The starting design is a nanobody set against an arsenate reductase from Cryomorphaceae. All structures here are models, and it is computation, not measurement, that decides whether a change helps binding, hurts it or leaves it alone.

Target: MNKFYYLDTCDTCKRIMKELPLSGNVTLREIKSSPPTETEIDSLGKKAGSYEAIFSKRARKYRELGLNTQKLAEADFKKYLLSDYTFLKRPVLETSATAISGNSKIATDIMREALK

Starting nanobody: EVQLVESGGGLVQAGGSLRLSCAASGSPLSDFSNRWYRQAPGKQRELVASIFRFEDPEYVDSVKGRFTISRDNAENTLYLQMNSLKPEDTAVYYCWDILFSGSGETYWGQGTQVTVSS

In silico complex, binder last:
Amino acid sequence: MNKFYYLDTCDTCKRIMKELPLSGNVTLREIKSSPPTETEIDSLGKKAGSYEAIFSKRARKYRELGLNTQKLAEADFKKYLLSDYTFLKRPVLETSATAISGNSKIATDIMREALK
Amino acid sequence: EVQLVESGGGLVQAGGSLRLSCAASGSPLSDFSNRWYRQAPGKQRELVASIFRFEDPEYVDSVKGRFTISRDNAENTLYLQMNSLKPEDTAVYYCWDILFSGSGETYWGQGTQVTVSS
Repeated sequence: MNKFYYLDTCDTCKRIMKELPLSGNVTLREIKSSPPTETEIDSLGKKAGSYEAIFSKRARKYRELGLNTQKLAEADFKKYLLSDYTFLKRPVLETSATAISGNSKIATDIMREALK
Repeated sequence: EVQLVESGGGLVQAGGSLRLSCAASGSPLSDFSNRWYRQAPGKQRELVASIFRFEDPEYVDSVKGRFTISRDNAENTLYLQMNSLKPEDTAVYYCWDILFSGSGETYWGQGTQVTVSS
């Protein structure tokens, strides 16, 4: 089962959603009203290779908590990912084999290929 | 063992108010991230309101201006003040906390039923 994680107030996420061939086999997950569960975060981290790989260093709270000046371990990234939806790098496409996150052209192209 | 127990639910007419409480035991409520969720029959559990650290609370659009989340550290209790209740607010309400020390374990209460009649 494929899942697509997005934020409804994120215009870039919504534009990418319109560009991708999202079918009825893709479960849409709006992350503010339904934050990812611990099981979902663990699955994404495993498929992406690390919790850091799905973590947004662009989140306002990343700088405000001083995380940009700290050396964070994987357990730290997981805690922050669970604590607030803004820490998830978005959008995220999860398939049975992989998780692709971000809004770059490269990430979007990889997402498009995974949906074929 | 950490336990969260919700109370304050019940039956109320549309336009009425309820105050939900979530009492923590076994460990203090975290001052890091606290949430209220709800689950209506046949629907998925959804976030209602959240507090992150000392920032202003956040709410889903459908409850903004009507619901207020607050935390009382002295009483180790999370609250949800629900005003101007509507039938669509009918759900089981759950509190959520994260034990930020250690590995970041998350905890749920068992829920309290809120029923809003028209």

Numbering runs sequentially along each chain, without an antibody scheme. The binder's CDR1 lies against target Y80 and S83, with binder S33 and R35 hydrogen bonding to the target's backbone. CDR2 sits around target K61, CDR3 reaches target K79 and L82, and the framework covers target P35. Each candidate is compared with the reference, the best design so far.

Binder S101, in CDR3, only grazes target K79. Is S to D at position 101 predicted to make the association less stable? Yes. The candidate has no reliable pose, and so light a contact does not explain why.

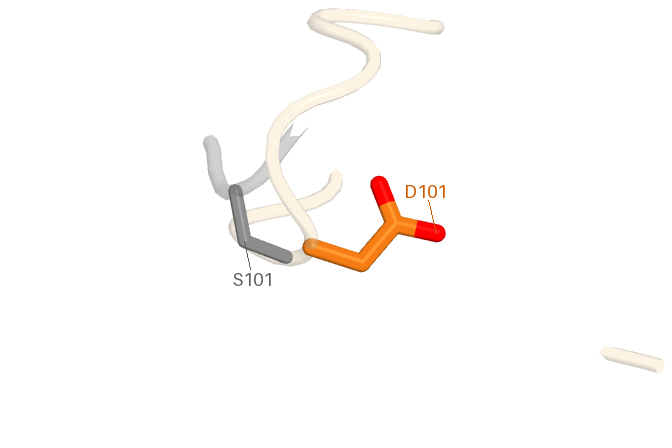
S to D at position 101, overlaid on the reference pose with no target residue near enough to draw; close-ups show old side chains gray, new ones orange and target residues blue. Only one of the repeated predictions is pictured each time, with dashes for its possible hydrogen bonds; only those that persist from model to model count as bonds in the text.

Binder G102 hydrogen bonds through its backbone to target K79. What affinity change is expected for G to S at position 102? A decrease, with no dependable placement. Making that bond may require a backbone shape that comes most easily to glycine.

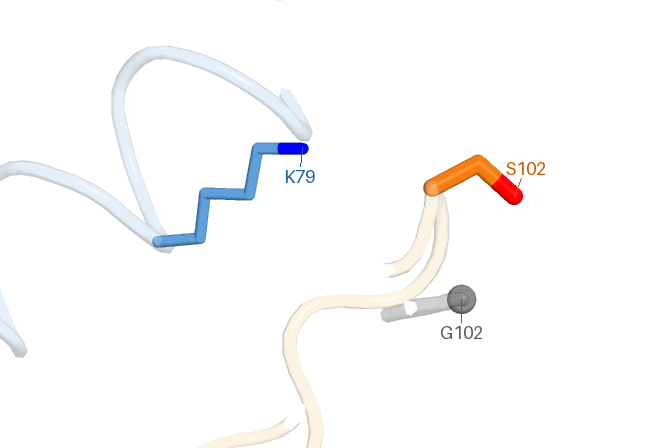
G to S at position 102, with target K79.

Binder F52 packs against target K61, L65, S83, D84 and F87, while binder F100 rests on target K79 and Y80 and makes a backbone hydrogen bond to K79. Do F to E at position 52 and F to W at position 100 together weaken or strengthen the modelled association? They weaken it, leaving the pose uncertain. A charge in a partly hydrophobic site is a plausible cause, but so is the larger ring.

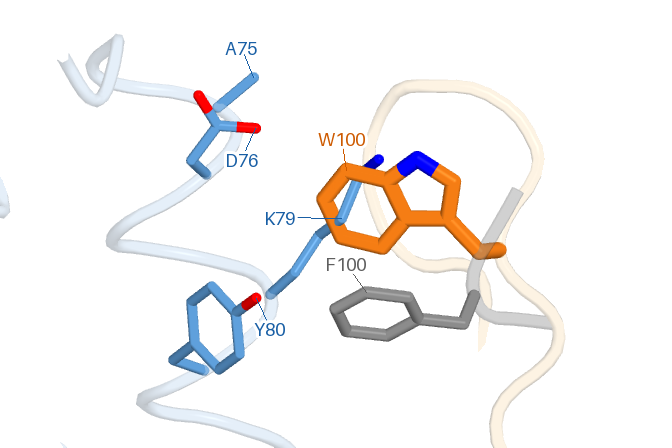
F to W at position 100, overlaid on the reference pose, with target A75, D76, K79 and Y80.

Binder F32 lies on target Y80 and S83, and binder E105 has no lasting contact. Are F to L at position 32 and E to R at position 105 a predicted gain, a loss or neutral? A large gain, and both replacements enter the reference. L32 keeps the old contacts and adds target K79, while R105 brushes target E38. CDR3 also shifts its grip: binder I98 meets target K79, T106 engages target E38 and L82, and F100 loses its backbone bond. Binder L47 and E55 each lose a packing contact. Leucine may fit the helix surface better, and arginine may suit the acidic E38, but their shares cannot be separated.

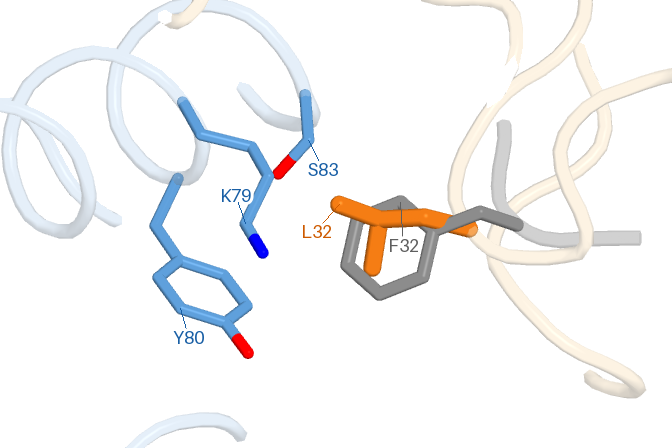
F to L at position 32, with target K79, Y80 and S83.

Binder L32 now covers target K79, Y80 and S83, and F52 still occupies the site by target L65 and F87. With L to H at position 32 and F to D at position 52, is predicted binding stronger or weaker? Much weaker, with no convincing pose. Both replacements put polar groups where nonpolar ones packed, so either could be responsible.

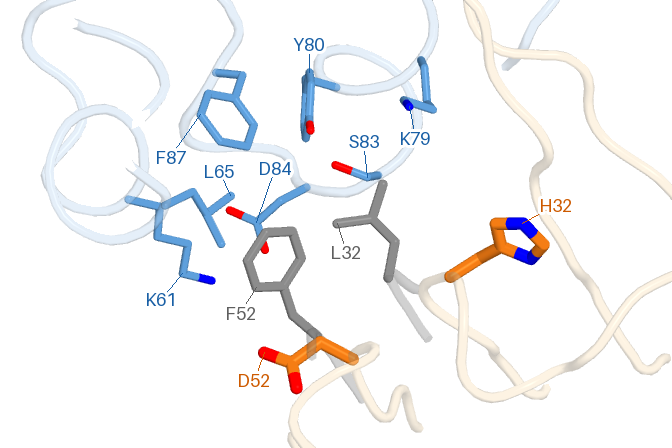
L to H at position 32 and F to D at position 52, overlaid on the reference pose, with target residues including L65, Y80 and F87.

Binder E58, in CDR2, only skims target K32. Does E to L at position 58 give a poorer predicted binder than the reference? Yes, far poorer, and no pose can be trusted. Lost attraction to the lysine might contribute, but this faint contact does not account for the size of the drop.

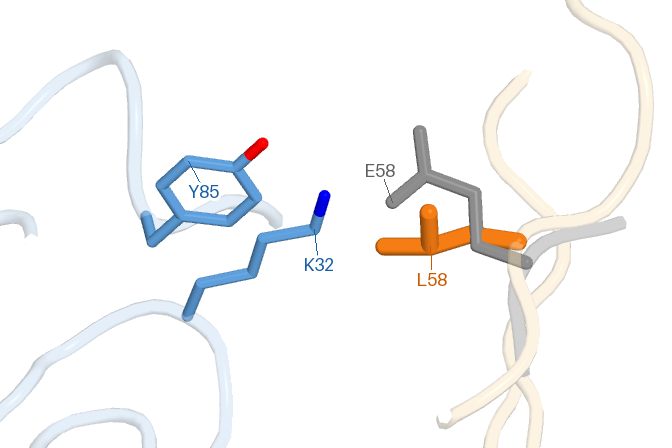
E to L at position 58, with target K32 and Y85.

Binder S103 grazes target K78, while binder T106 hydrogen bonds to target E38 and packs on L82. Do S to H at position 103 and T to Y at position 106 make the computed association less stable? Yes, much less, and the placement becomes unreliable. Either ring could crowd this stretch of CDR3.

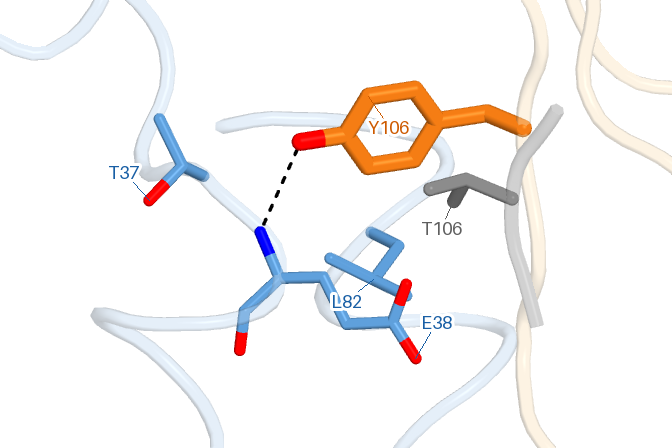
T to Y at position 106, with target T37, E38 and L82.

Binder L32 packs on target K79, Y80 and S83, and E58 lightly meets target K32. What affinity change is expected from L to S at position 32 with E to I at position 58? A large decrease, without a credible pose. Serine offers little packing surface, but isoleucine resembles the leucine that was costly alone at 58, so position 32 need not be the cause.

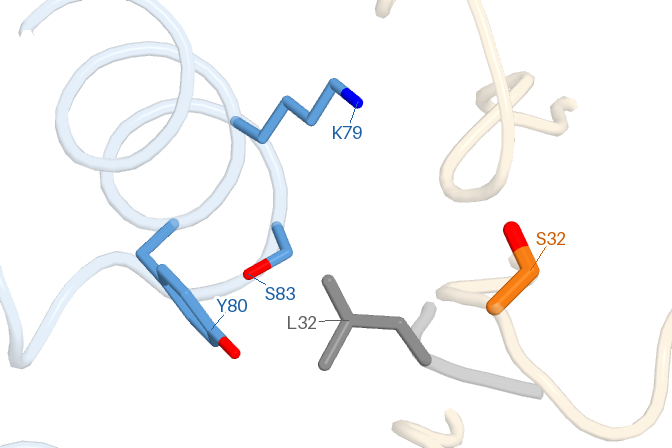
L to S at position 32, with target K79, Y80 and S83.

Next to L32 on that same patch, binder S33 packs on target S83 and hydrogen bonds to its backbone. Do L to D at position 32 and S to T at position 33 weaken or strengthen the predicted association? They weaken it greatly, and no clear pose emerges. Aspartate may be a poor partner for the tyrosine, or threonine's extra methyl may disturb the hydrogen bond.

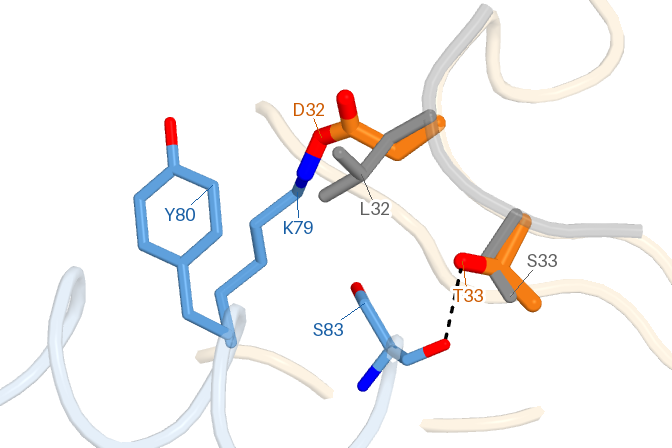
L to D at position 32 and S to T at position 33, with target K79, Y80 and S83.

Binder E55 forms salt bridges with target R60 and K61, though it also sits near the like-charged target E64. Is E to L at position 55 a computed gain, a loss or neutral? A loss. L55 packs on K61, and binder L47 regains contact with target S33. Binder E58 now pairs with K61 but comes close to the acidic target D84. The original salt bridges appear to be worth more than these substitutes.

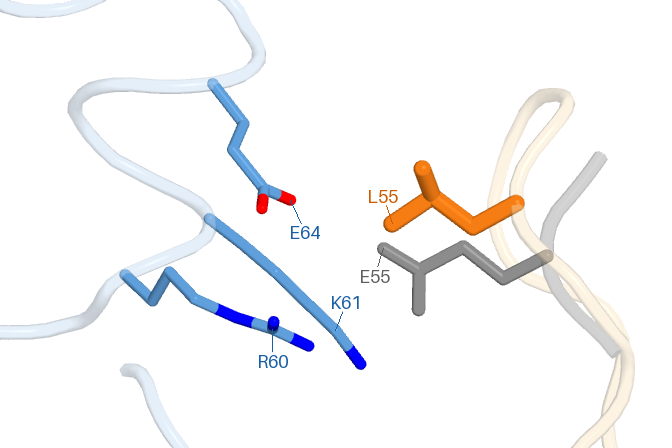
E to L at position 55, with target R60, K61 and E64.

Binder R35 packs on target P35 and hydrogen bonds to the backbone of target L82 and S83, while E58 is at the fringe of target K32. With R to K at position 35 and E to D at position 58, is expected binding stronger or weaker? Far weaker, with the pose in doubt, although both charges are preserved. Lysine may be unable to bridge two backbone groups as arginine does, or the shorter acid may be at fault.

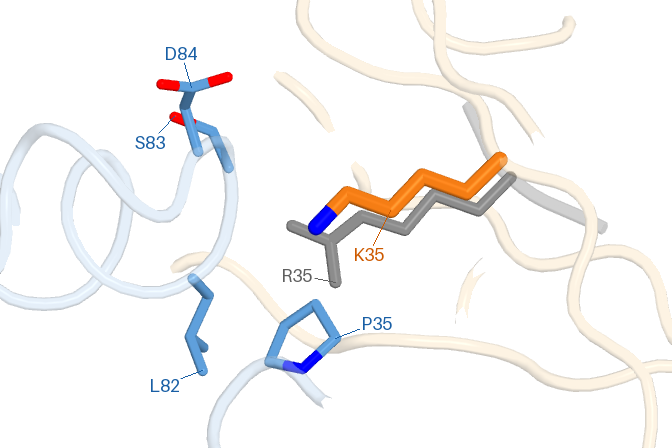
R to K at position 35, with target P35, L82, S83 and D84.

In this reference, binder G102 no longer bonds to target K79 and merely brushes A75. Does G to D at position 102 give a poorer predicted binder? No, a roughly equivalent one, and the reference stays. D102 makes no persistent contact. Serine was costly here in the starting design, so the position may have become more tolerant once its backbone bond was gone.

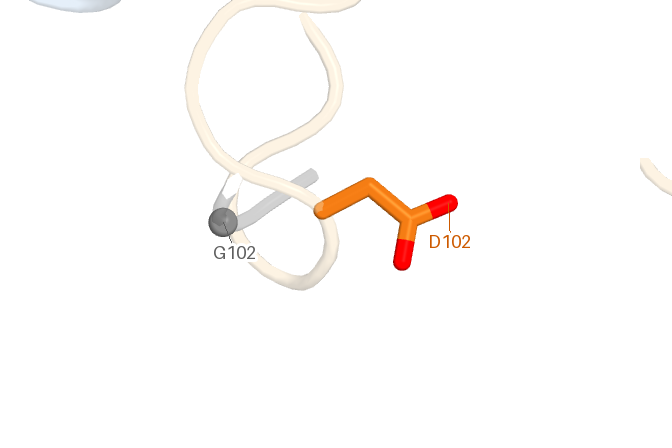
G to D at position 102, with no target residue near enough to draw.

Binder T106 hydrogen bonds to target E38 through both backbone and side chain, and packs on L82. Does T to E at position 106 make the modelled association less stable? No, it becomes more stable, and this candidate is the new reference. E106 keeps the backbone bond, packs on E38 and hydrogen bonds to that residue's backbone. These contacts apparently outweigh the closeness of two negative charges, the lost packing on L82 and binder L32's loss of target K79.

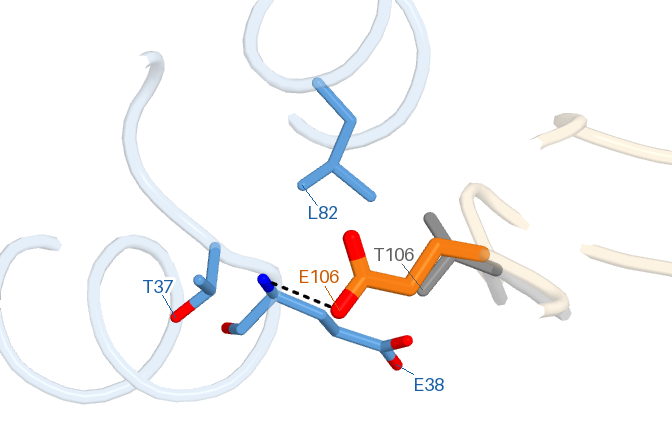
T to E at position 106, with target T37, E38 and L82.

Binder G104 lightly touches target E38, A75, K78, K79 and L82. What affinity change is expected for G to A at position 104? A decrease. A104 packs on K78 and K79, but binder W96 loses its contact with L82. Even a methyl group may keep the loop from settling closely.

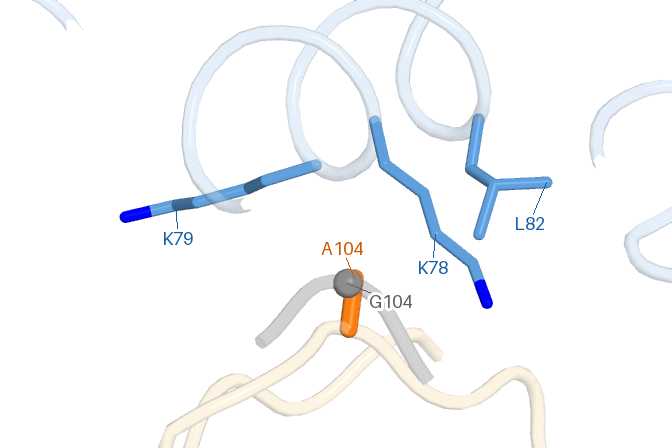
G to A at position 104, with target K78, K79 and L82.

Binder F52 sits among target K61, L65, S83, D84 and F87, and E106 bonds to target E38. Do F to Y at position 52 and E to K at position 106 weaken or strengthen the computed association? They weaken it sharply, leaving no reliable pose, even though lysine complements E38 in charge. The added hydroxyl may not fit, or lysine may forfeit glutamate's bond to the target backbone.

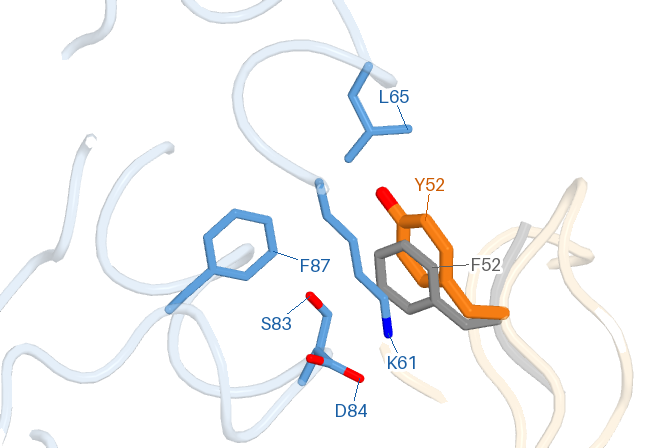
F to Y at position 52, overlaid on the reference pose, with target K61, L65, S83, D84 and F87.

Binder N34, in CDR1, has no consistent target contact. Is N to S at position 34 a predicted gain, a loss or neutral? A gain, and it is carried forward. S34 makes no lasting contact either, but binder L32 recovers target K79 and R105 packs on target E38. The effect is probably indirect, perhaps through how the loops settle.

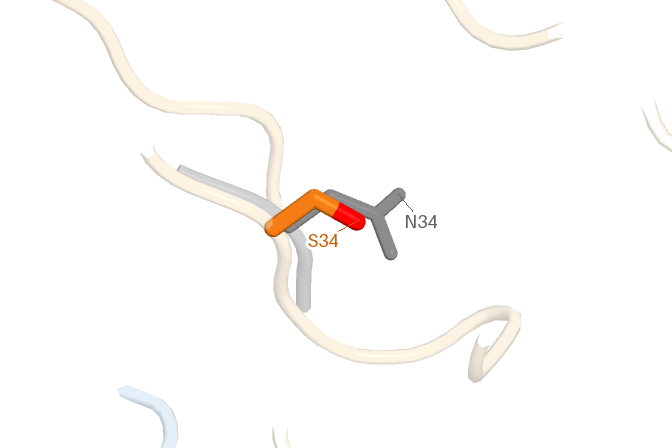
N to S at position 34, with no target residue near enough to draw.

That candidate is the best overall, carrying L32, S34, R105 and E106. It has a confidently modelled interface and is predicted to bind far better than the start.

Final nanobody: EVQLVESGGGLVQAGGSLRLSCAASGSPLSDLSSRWYRQAPGKQRELVASIFRFEDPEYVDSVKGRFTISRDNAENTLYLQMNSLKPEDTAVYYCWDILFSGSGREYWGQGTQVTVSS

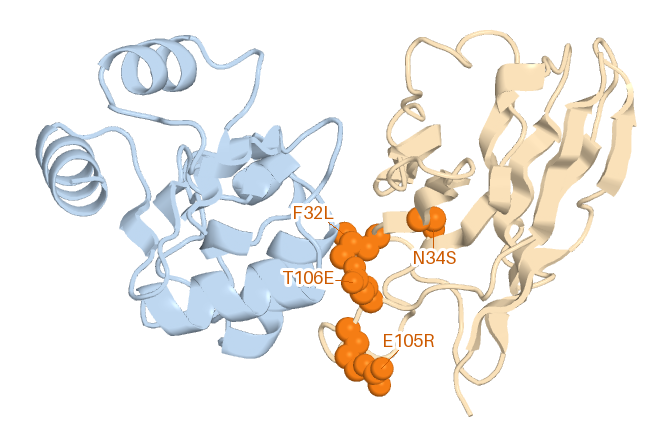
The final complex, with the target pale blue, the binder pale orange and side chains that differ from the start as orange spheres.

The predictions favor a binder that covers target K79, Y80 and S83 with leucine at 32, and bonds to the backbone of target L82 and S83 through binder S33 and R35. They favor phenylalanine at 52 against target L65 and F87, an acid at 55 for target K61, and R105 and E106 around target E38. Binder L47 and I98 add nonpolar packing on target P35 and K79. Away from the closest packing, serine is preferred to asparagine at 34, and glutamate is best kept at 58.

The modelled results argue against a side chain at 104, aspartate at 101 and leucine at 55 or 58. Polar replacements at 32 or 52, lysine at 35 or 106 and rings at 103 or 106 also warrant caution, though each was tried only alongside another replacement. Charge alone is a poor guide on this surface, where close packing and bonds to the target's backbone seem to matter at least as much.